Side-chain changes in a minibinder against a bacterial PAS domain-containing protein

The target sequence, which may be one domain of the protein: MADDHEADRIRAQARHLLRDGTIGNTLVATSGHIDAPIAVRAPDGRLHSWFVPVTVGNQLAGFFQFQREGTYMRFSSFARRPGELAGCPAAADWLDPDRIRTHAEVRRRSDETSGTPFLTYDRTPDRLVWAVPLTDAHGGVRLVFVVGETVYAPPPEGTYD

The starting minibinder, 63 residues long: MKKRYALIPKKNYVKGMDTAMENGFRVDLVLKDGKQYLQFKTEKDAKEFVKRFGKELELKLEN

The site combined a target loop running from Gly21 to Asn25, the helical Thr26, a strand from Met73 to Ser77, and the loops flanking that strand, which held Tyr72 and Ala79 to Pro82. The binder laid its first helix across the Thr22 and Pro82 loops and paired its second strand with the target's strand.

All structures and shifts in binding described here came from a computer model's assessment of predicted interfaces, and none was measured. Each mutant was built on and compared with the reference, the best design up to that point.

1. Changing binder glutamate 22 to histidine made predicted binding much weaker. Glu22, in the first helix, had rested against target Pro82, and the mutant could not be placed on the target with confidence. That modest contact did not explain so large a loss, though the negative charge may have suited a loop carrying Arg80 and Arg81.

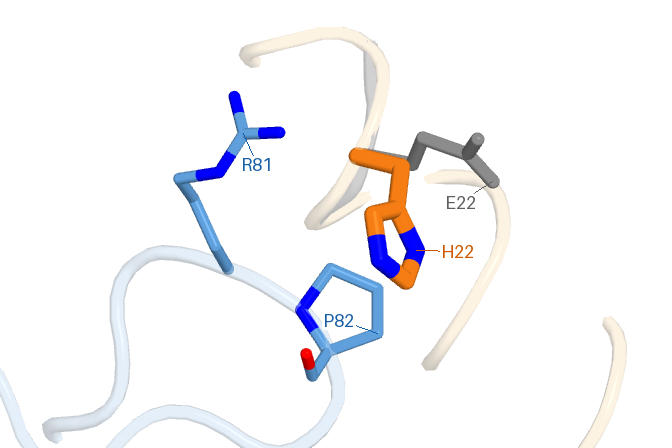
Glutamate 22 to histidine, overlaid on the reference pose near target Arg81 and Pro82, with the old side chain gray, the new one orange and target residues blue. The close-ups each come from a single predicted structure, whose polar contacts are dashed; the text goes by what most predictions agree on, which may be fewer bonds.

2. With binder glutamine 36 changed to isoleucine, the mutant came out far behind in the prediction. Gln36, on the third strand, had lain against target Tyr72 and hydrogen-bonded to it. No reliable complex emerged with isoleucine, which branches close to the backbone and may have lacked the reach or flexibility to meet the ring.

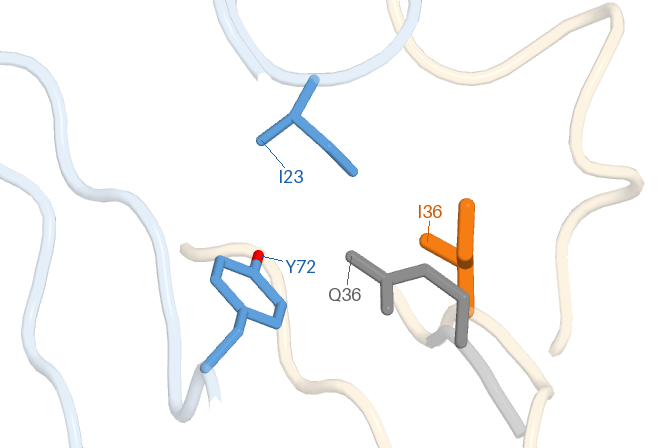
Glutamine 36 to isoleucine, overlaid on the reference pose beside target Ile23 and Tyr72.

3. Binder methionine 21 to glutamate sharply weakened predicted binding. From the first helix, Met21 had nestled against target Asn25 and the stretch from Ala79 to Pro82, whereas the mutant's position was uncertain. Despite the nearby arginines, this spot probably needed a flexible nonpolar chain, since burying a charge means stripping away its water.

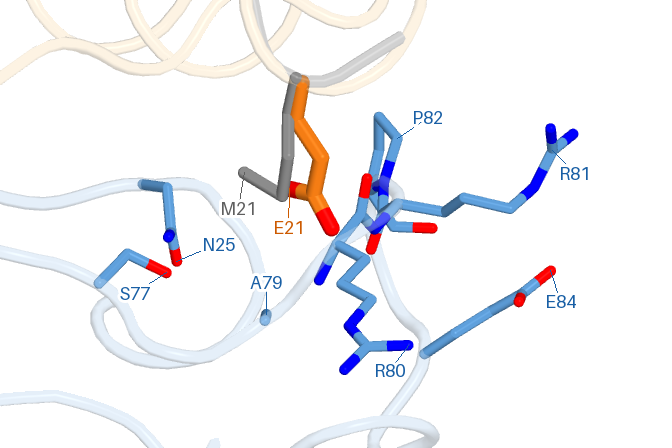
Methionine 21 to glutamate, overlaid on the reference pose among target Asn25, Ala79, Arg80, Arg81 and Pro82.

4. The change of binder leucine 31 to asparagine came out ahead in the prediction. Leu31, on the second strand, had touched target Tyr72 and shared a backbone hydrogen bond with Met73. Asn31 kept both, packed against Met73 and added a hydrogen bond to the Tyr72 backbone. Satisfying that backbone plausibly outweighed the loss of hydrogen bonds from binder Arg26 to target Ala79 and from binder Gln36 to Tyr72. This mutant became the reference.

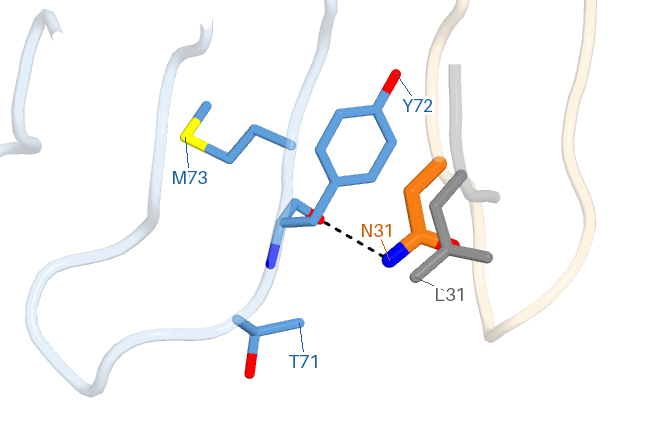
Leucine 31 to asparagine, with target Thr71, Tyr72 and Met73.

5. Binder asparagine 31 to aspartate left predicted binding far weaker, and the model found no convincing arrangement. Aspartate has nearly the same shape but is charged and lacks the amide's hydrogen-bond donor. It probably sat poorly against the target backbone at Tyr72 and Met73, where neutral leucine and asparagine had both been accommodated.

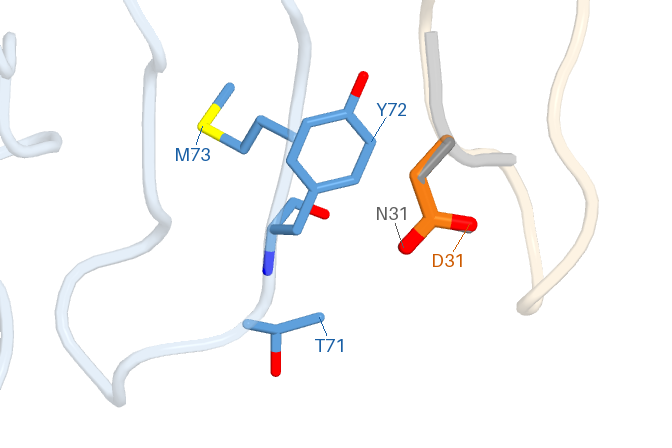
Asparagine 31 to aspartate, overlaid on the reference pose by target Thr71, Tyr72 and Met73.

6. Changing binder glutamate 22 to tyrosine put the mutant well behind in the prediction. Aromatic rings often stack on proline, yet the contact with target Pro82 gave way to a complex too uncertain to interpret. As with histidine, either added bulk or lost charge could have been responsible.

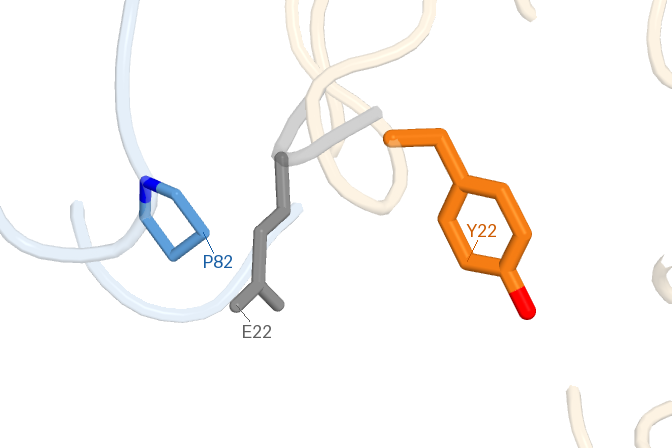
Glutamate 22 to tyrosine, overlaid on the reference pose next to target Pro82.

7. Predicted binding was stronger after binder valine 14 was changed to isoleucine. In the first helix, Val14 had touched target Asn25 and Thr26, while Ile14 touched Thr22 and Asn25. The extra carbon apparently let a similarly branched, nonpolar side chain fit the loop more fully. Ile14 joined Asn31 in the reference.

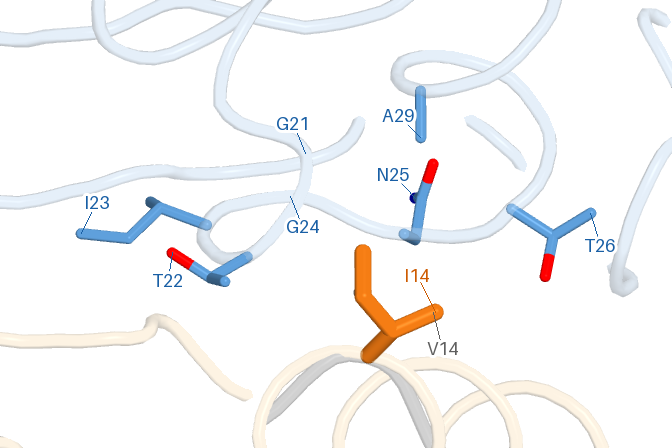
Valine 14 to isoleucine, against target Gly21 to Thr26 and Ala29.

8. Binder tyrosine 13 to glutamine came out about level in the prediction. The ring, also in the first helix, had leaned on target Thr22 and Ile23, whereas glutamine only grazed them and Gly24. Binder Ile14 gained contact with target Gly21, and binder Gln36 lost contact with target Tyr72. The ring thus seemed dispensable, perhaps because these shifts balanced out, but the reference kept it.

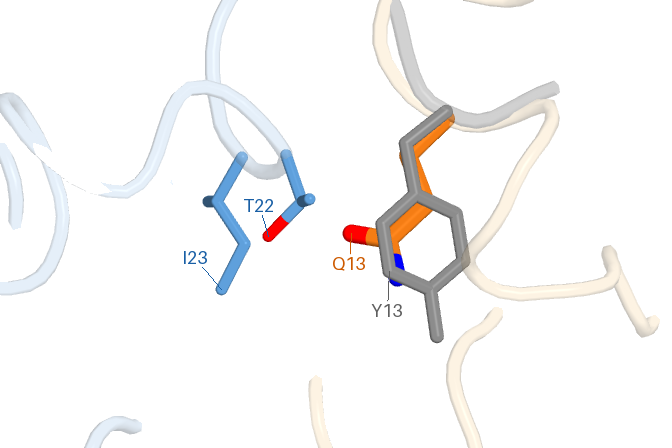
Tyrosine 13 to glutamine, beside target Thr22 and Ile23.

9. Changing binder lysine 10 to arginine left predicted binding essentially unchanged. Both side chains reached target Thr22 from the loop before the first helix, and arginine added a salt bridge to target Asp20. Ion pairs exposed to water often contribute little, which may have been the case here. Lys10 stayed.

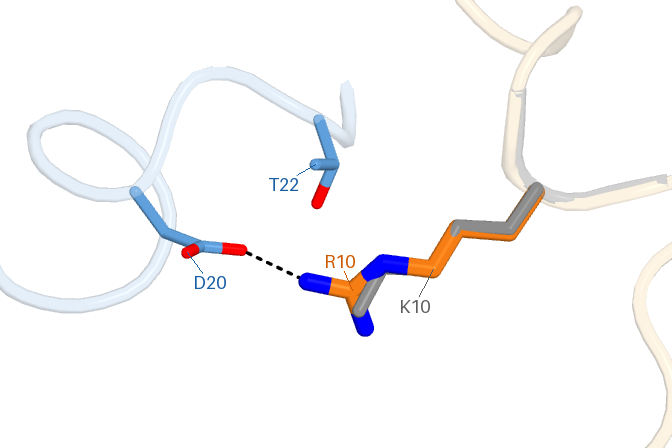
Lysine 10 to arginine, with target Asp20 and Thr22.

10. Binder asparagine 31 to lysine fell far behind in the prediction. Asparagine had fitted against target Tyr72 and Met73, but the longer, positive side chain yielded no dependable placement. Together with the aspartate mutant, this suggested that the position tolerated neither charge.

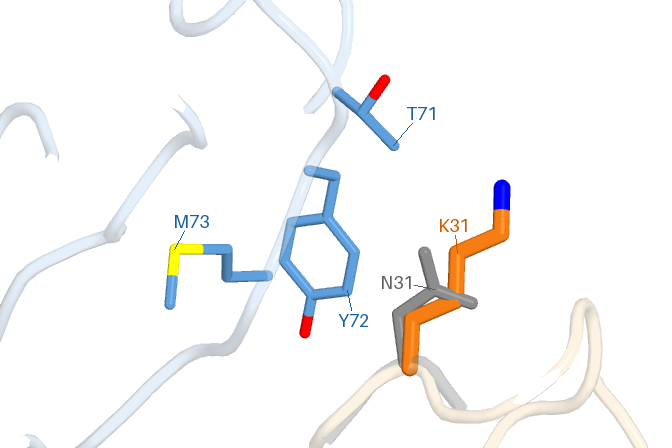
Asparagine 31 to lysine, overlaid on the reference pose by target Thr71, Tyr72 and Met73.

11. Predicted binding became much weaker when binder aspartate 18 was changed to glutamate. From the first helix, both residues hydrogen-bonded to target Thr26, including its backbone, and touched Pro82. Glutamate, however, no longer packed against Thr26, and binder Met17 lost contact with target Gly24 and Asn25. The longer chain may have nudged the helix off the loop, and a new hydrogen bond from binder Gln39 to target Arg74 did not compensate.

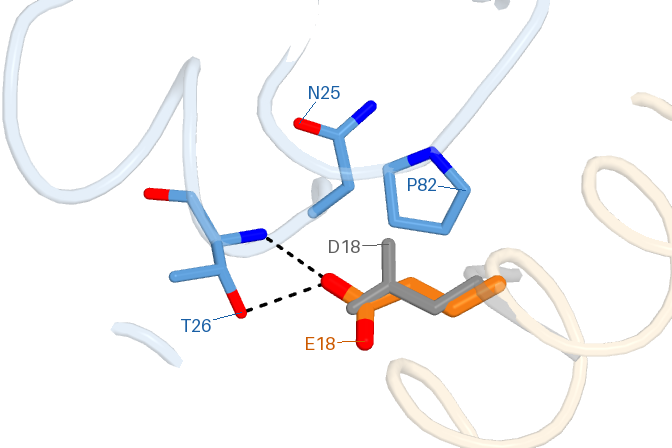
Aspartate 18 to glutamate, with target Asn25, Thr26 and Pro82.

12. With binder arginine 26 changed to serine, predicted binding was far weaker and the binding geometry was in doubt. This loop residue made no consistent target contact in the reference, so those contacts did not explain the loss. In the starting design, though, it had hydrogen-bonded to the backbone of target Ser77 and Ala79, a reach serine probably could not match.

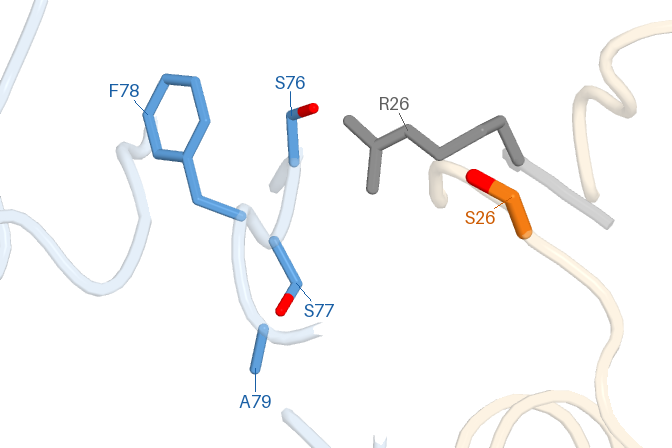
Arginine 26 to serine, near target Ser76, Ser77, Phe78 and Ala79.

13. Binder aspartate 28 to asparagine came out far behind in the prediction, without a trustworthy model of the complex. On the second strand, Asp28 had formed a salt bridge with target Arg74 and both touched and hydrogen-bonded to Ser76. Asparagine preserves the size while removing the charge, so the ion pair was probably important.

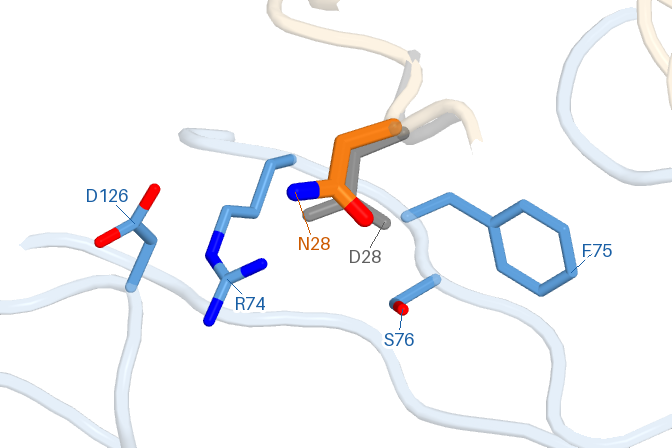
Aspartate 28 to asparagine, overlaid on the reference pose with target Arg74, Phe75, Ser76 and Asp126.

14. Changing binder aspartate 28 to tryptophan greatly weakened predicted binding, and the model could not settle the binder on the target. The large ring offered no negative charge for target Arg74 and may also have crowded Ser76 and the paired strands.

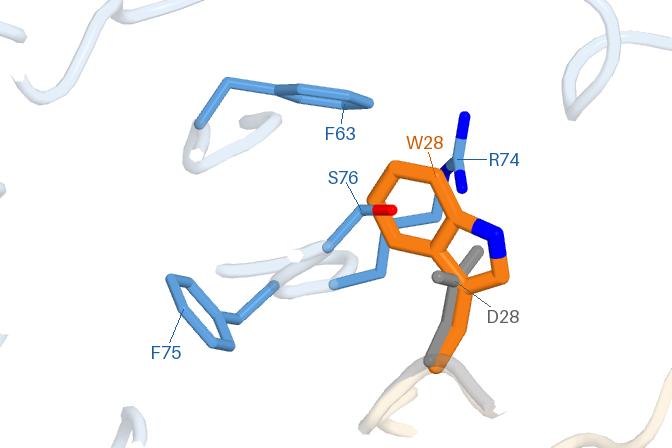
Aspartate 28 to tryptophan, overlaid on the reference pose with target Phe63, Arg74, Phe75 and Ser76.

15. Binder glutamate 22 to lysine gave much weaker predicted binding and no clear placement. Lysine is flexible and suits helices, so ring bulk alone could not account for the results beside target Pro82. Every replacement had removed the negative charge, which pointed to attraction toward target Arg80 and Arg81, although Glu22 showed no salt bridge to either.

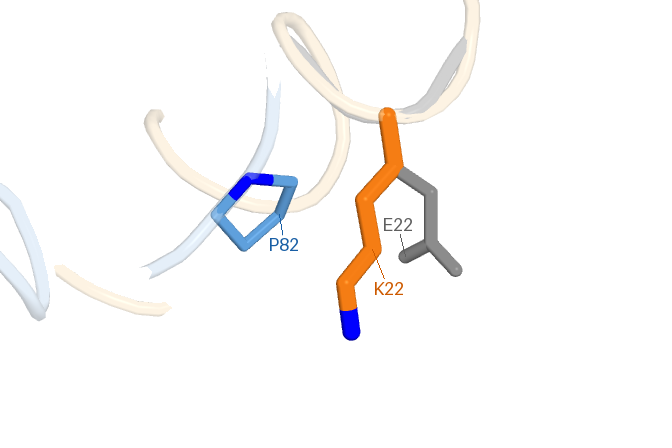
Glutamate 22 to lysine, overlaid on the reference pose next to target Pro82.

16. The change of binder isoleucine 14 to serine landed far behind in the prediction. Serine traded packing against target Thr22 and Asn25 for a hydrogen bond to the Gly21 backbone. Its binder neighbors loosened too: Tyr13 left target Ile23, Met17 left Asn25, and Asp18 lost its bond to the Thr26 backbone, although binder Gln39 gained one to Arg74. Nonpolar bulk here seemed to seat the whole helix.

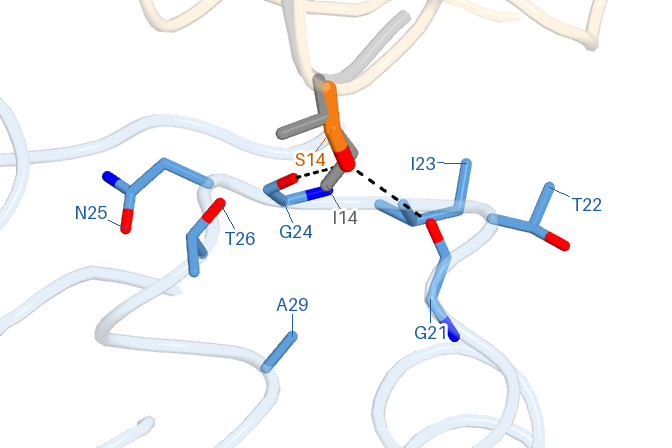
Isoleucine 14 to serine, against target Gly21 to Thr26 and Ala29.

17. Binder glutamine 36 to methionine made predicted binding stronger, and the change was kept. Both side chains lay against target Tyr72, so the contacts alone did not explain the gain. Glutamine's hydrogen bond had already disappeared in the reference, and methionine may have offered the ring a more nonpolar partner with similar reach. Unlike isoleucine, tried on the starting design, it is long and unbranched.

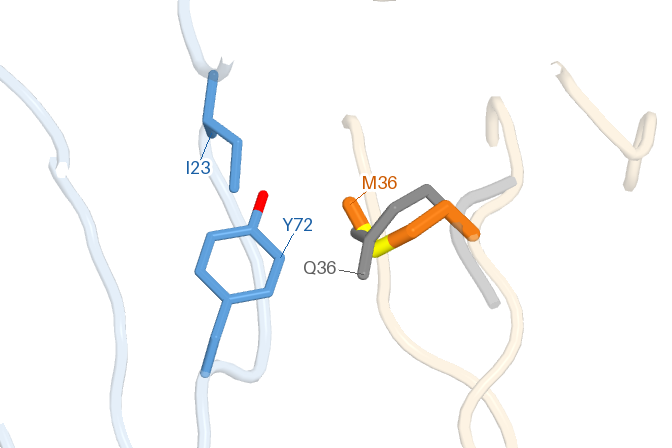
Glutamine 36 to methionine, beside target Ile23 and Tyr72.

The best design carried Ile14, Asn31 and Met36, and it came out far ahead of the start in the prediction, with a confidently modelled interface. Its sequence was: MKKRYALIPKKNYIKGMDTAMENGFRVDLVNKDGKMYLQFKTEKDAKEFVKRFGKELELKLEN

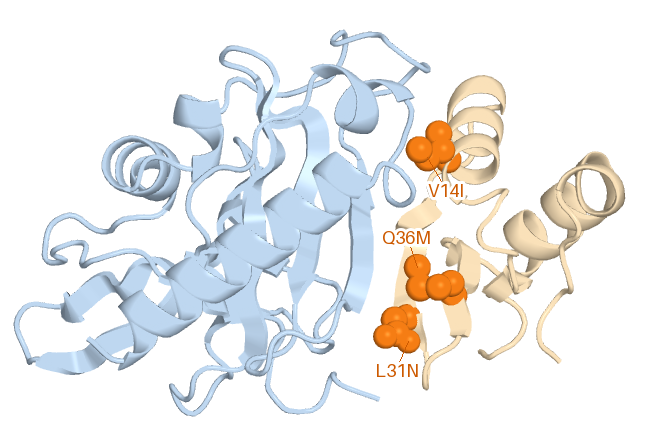
The final complex, with the target pale blue, the binder pale orange and side chains that differ from the start as orange spheres.

In that model, binder Arg26 again hydrogen-bonded to the backbone of target Ser77 and Ala79. Binder Arg4 formed a salt bridge with target Asp126, and binder Gln39 hydrogen-bonded to target Arg74.

Along the binder's helix, the predictions favored nonpolar side chains against the target's loops: isoleucine at 14 and methionine at 21, alongside the untested Met17. They also favored the short aspartate at 18 for target Thr26, glutamate at 22 near target Pro82, and arginine in the following loop at 26. Positions 10 and 13 accepted the alternatives tried.

On the strands, where the backbones of binder residues 29 and 31 paired with target Phe75 and Met73, the predictions favored aspartate at 28 for Arg74 and Ser76, a neutral amide at 31 for the Tyr72 backbone, and a long, unbranched nonpolar chain at 36 for the Tyr72 ring. They disfavored a small polar residue at 14 or 26, a longer acid at 18, an acid at 21, loss of the acid at 22 or 28, either charge at 31, and isoleucine at 36.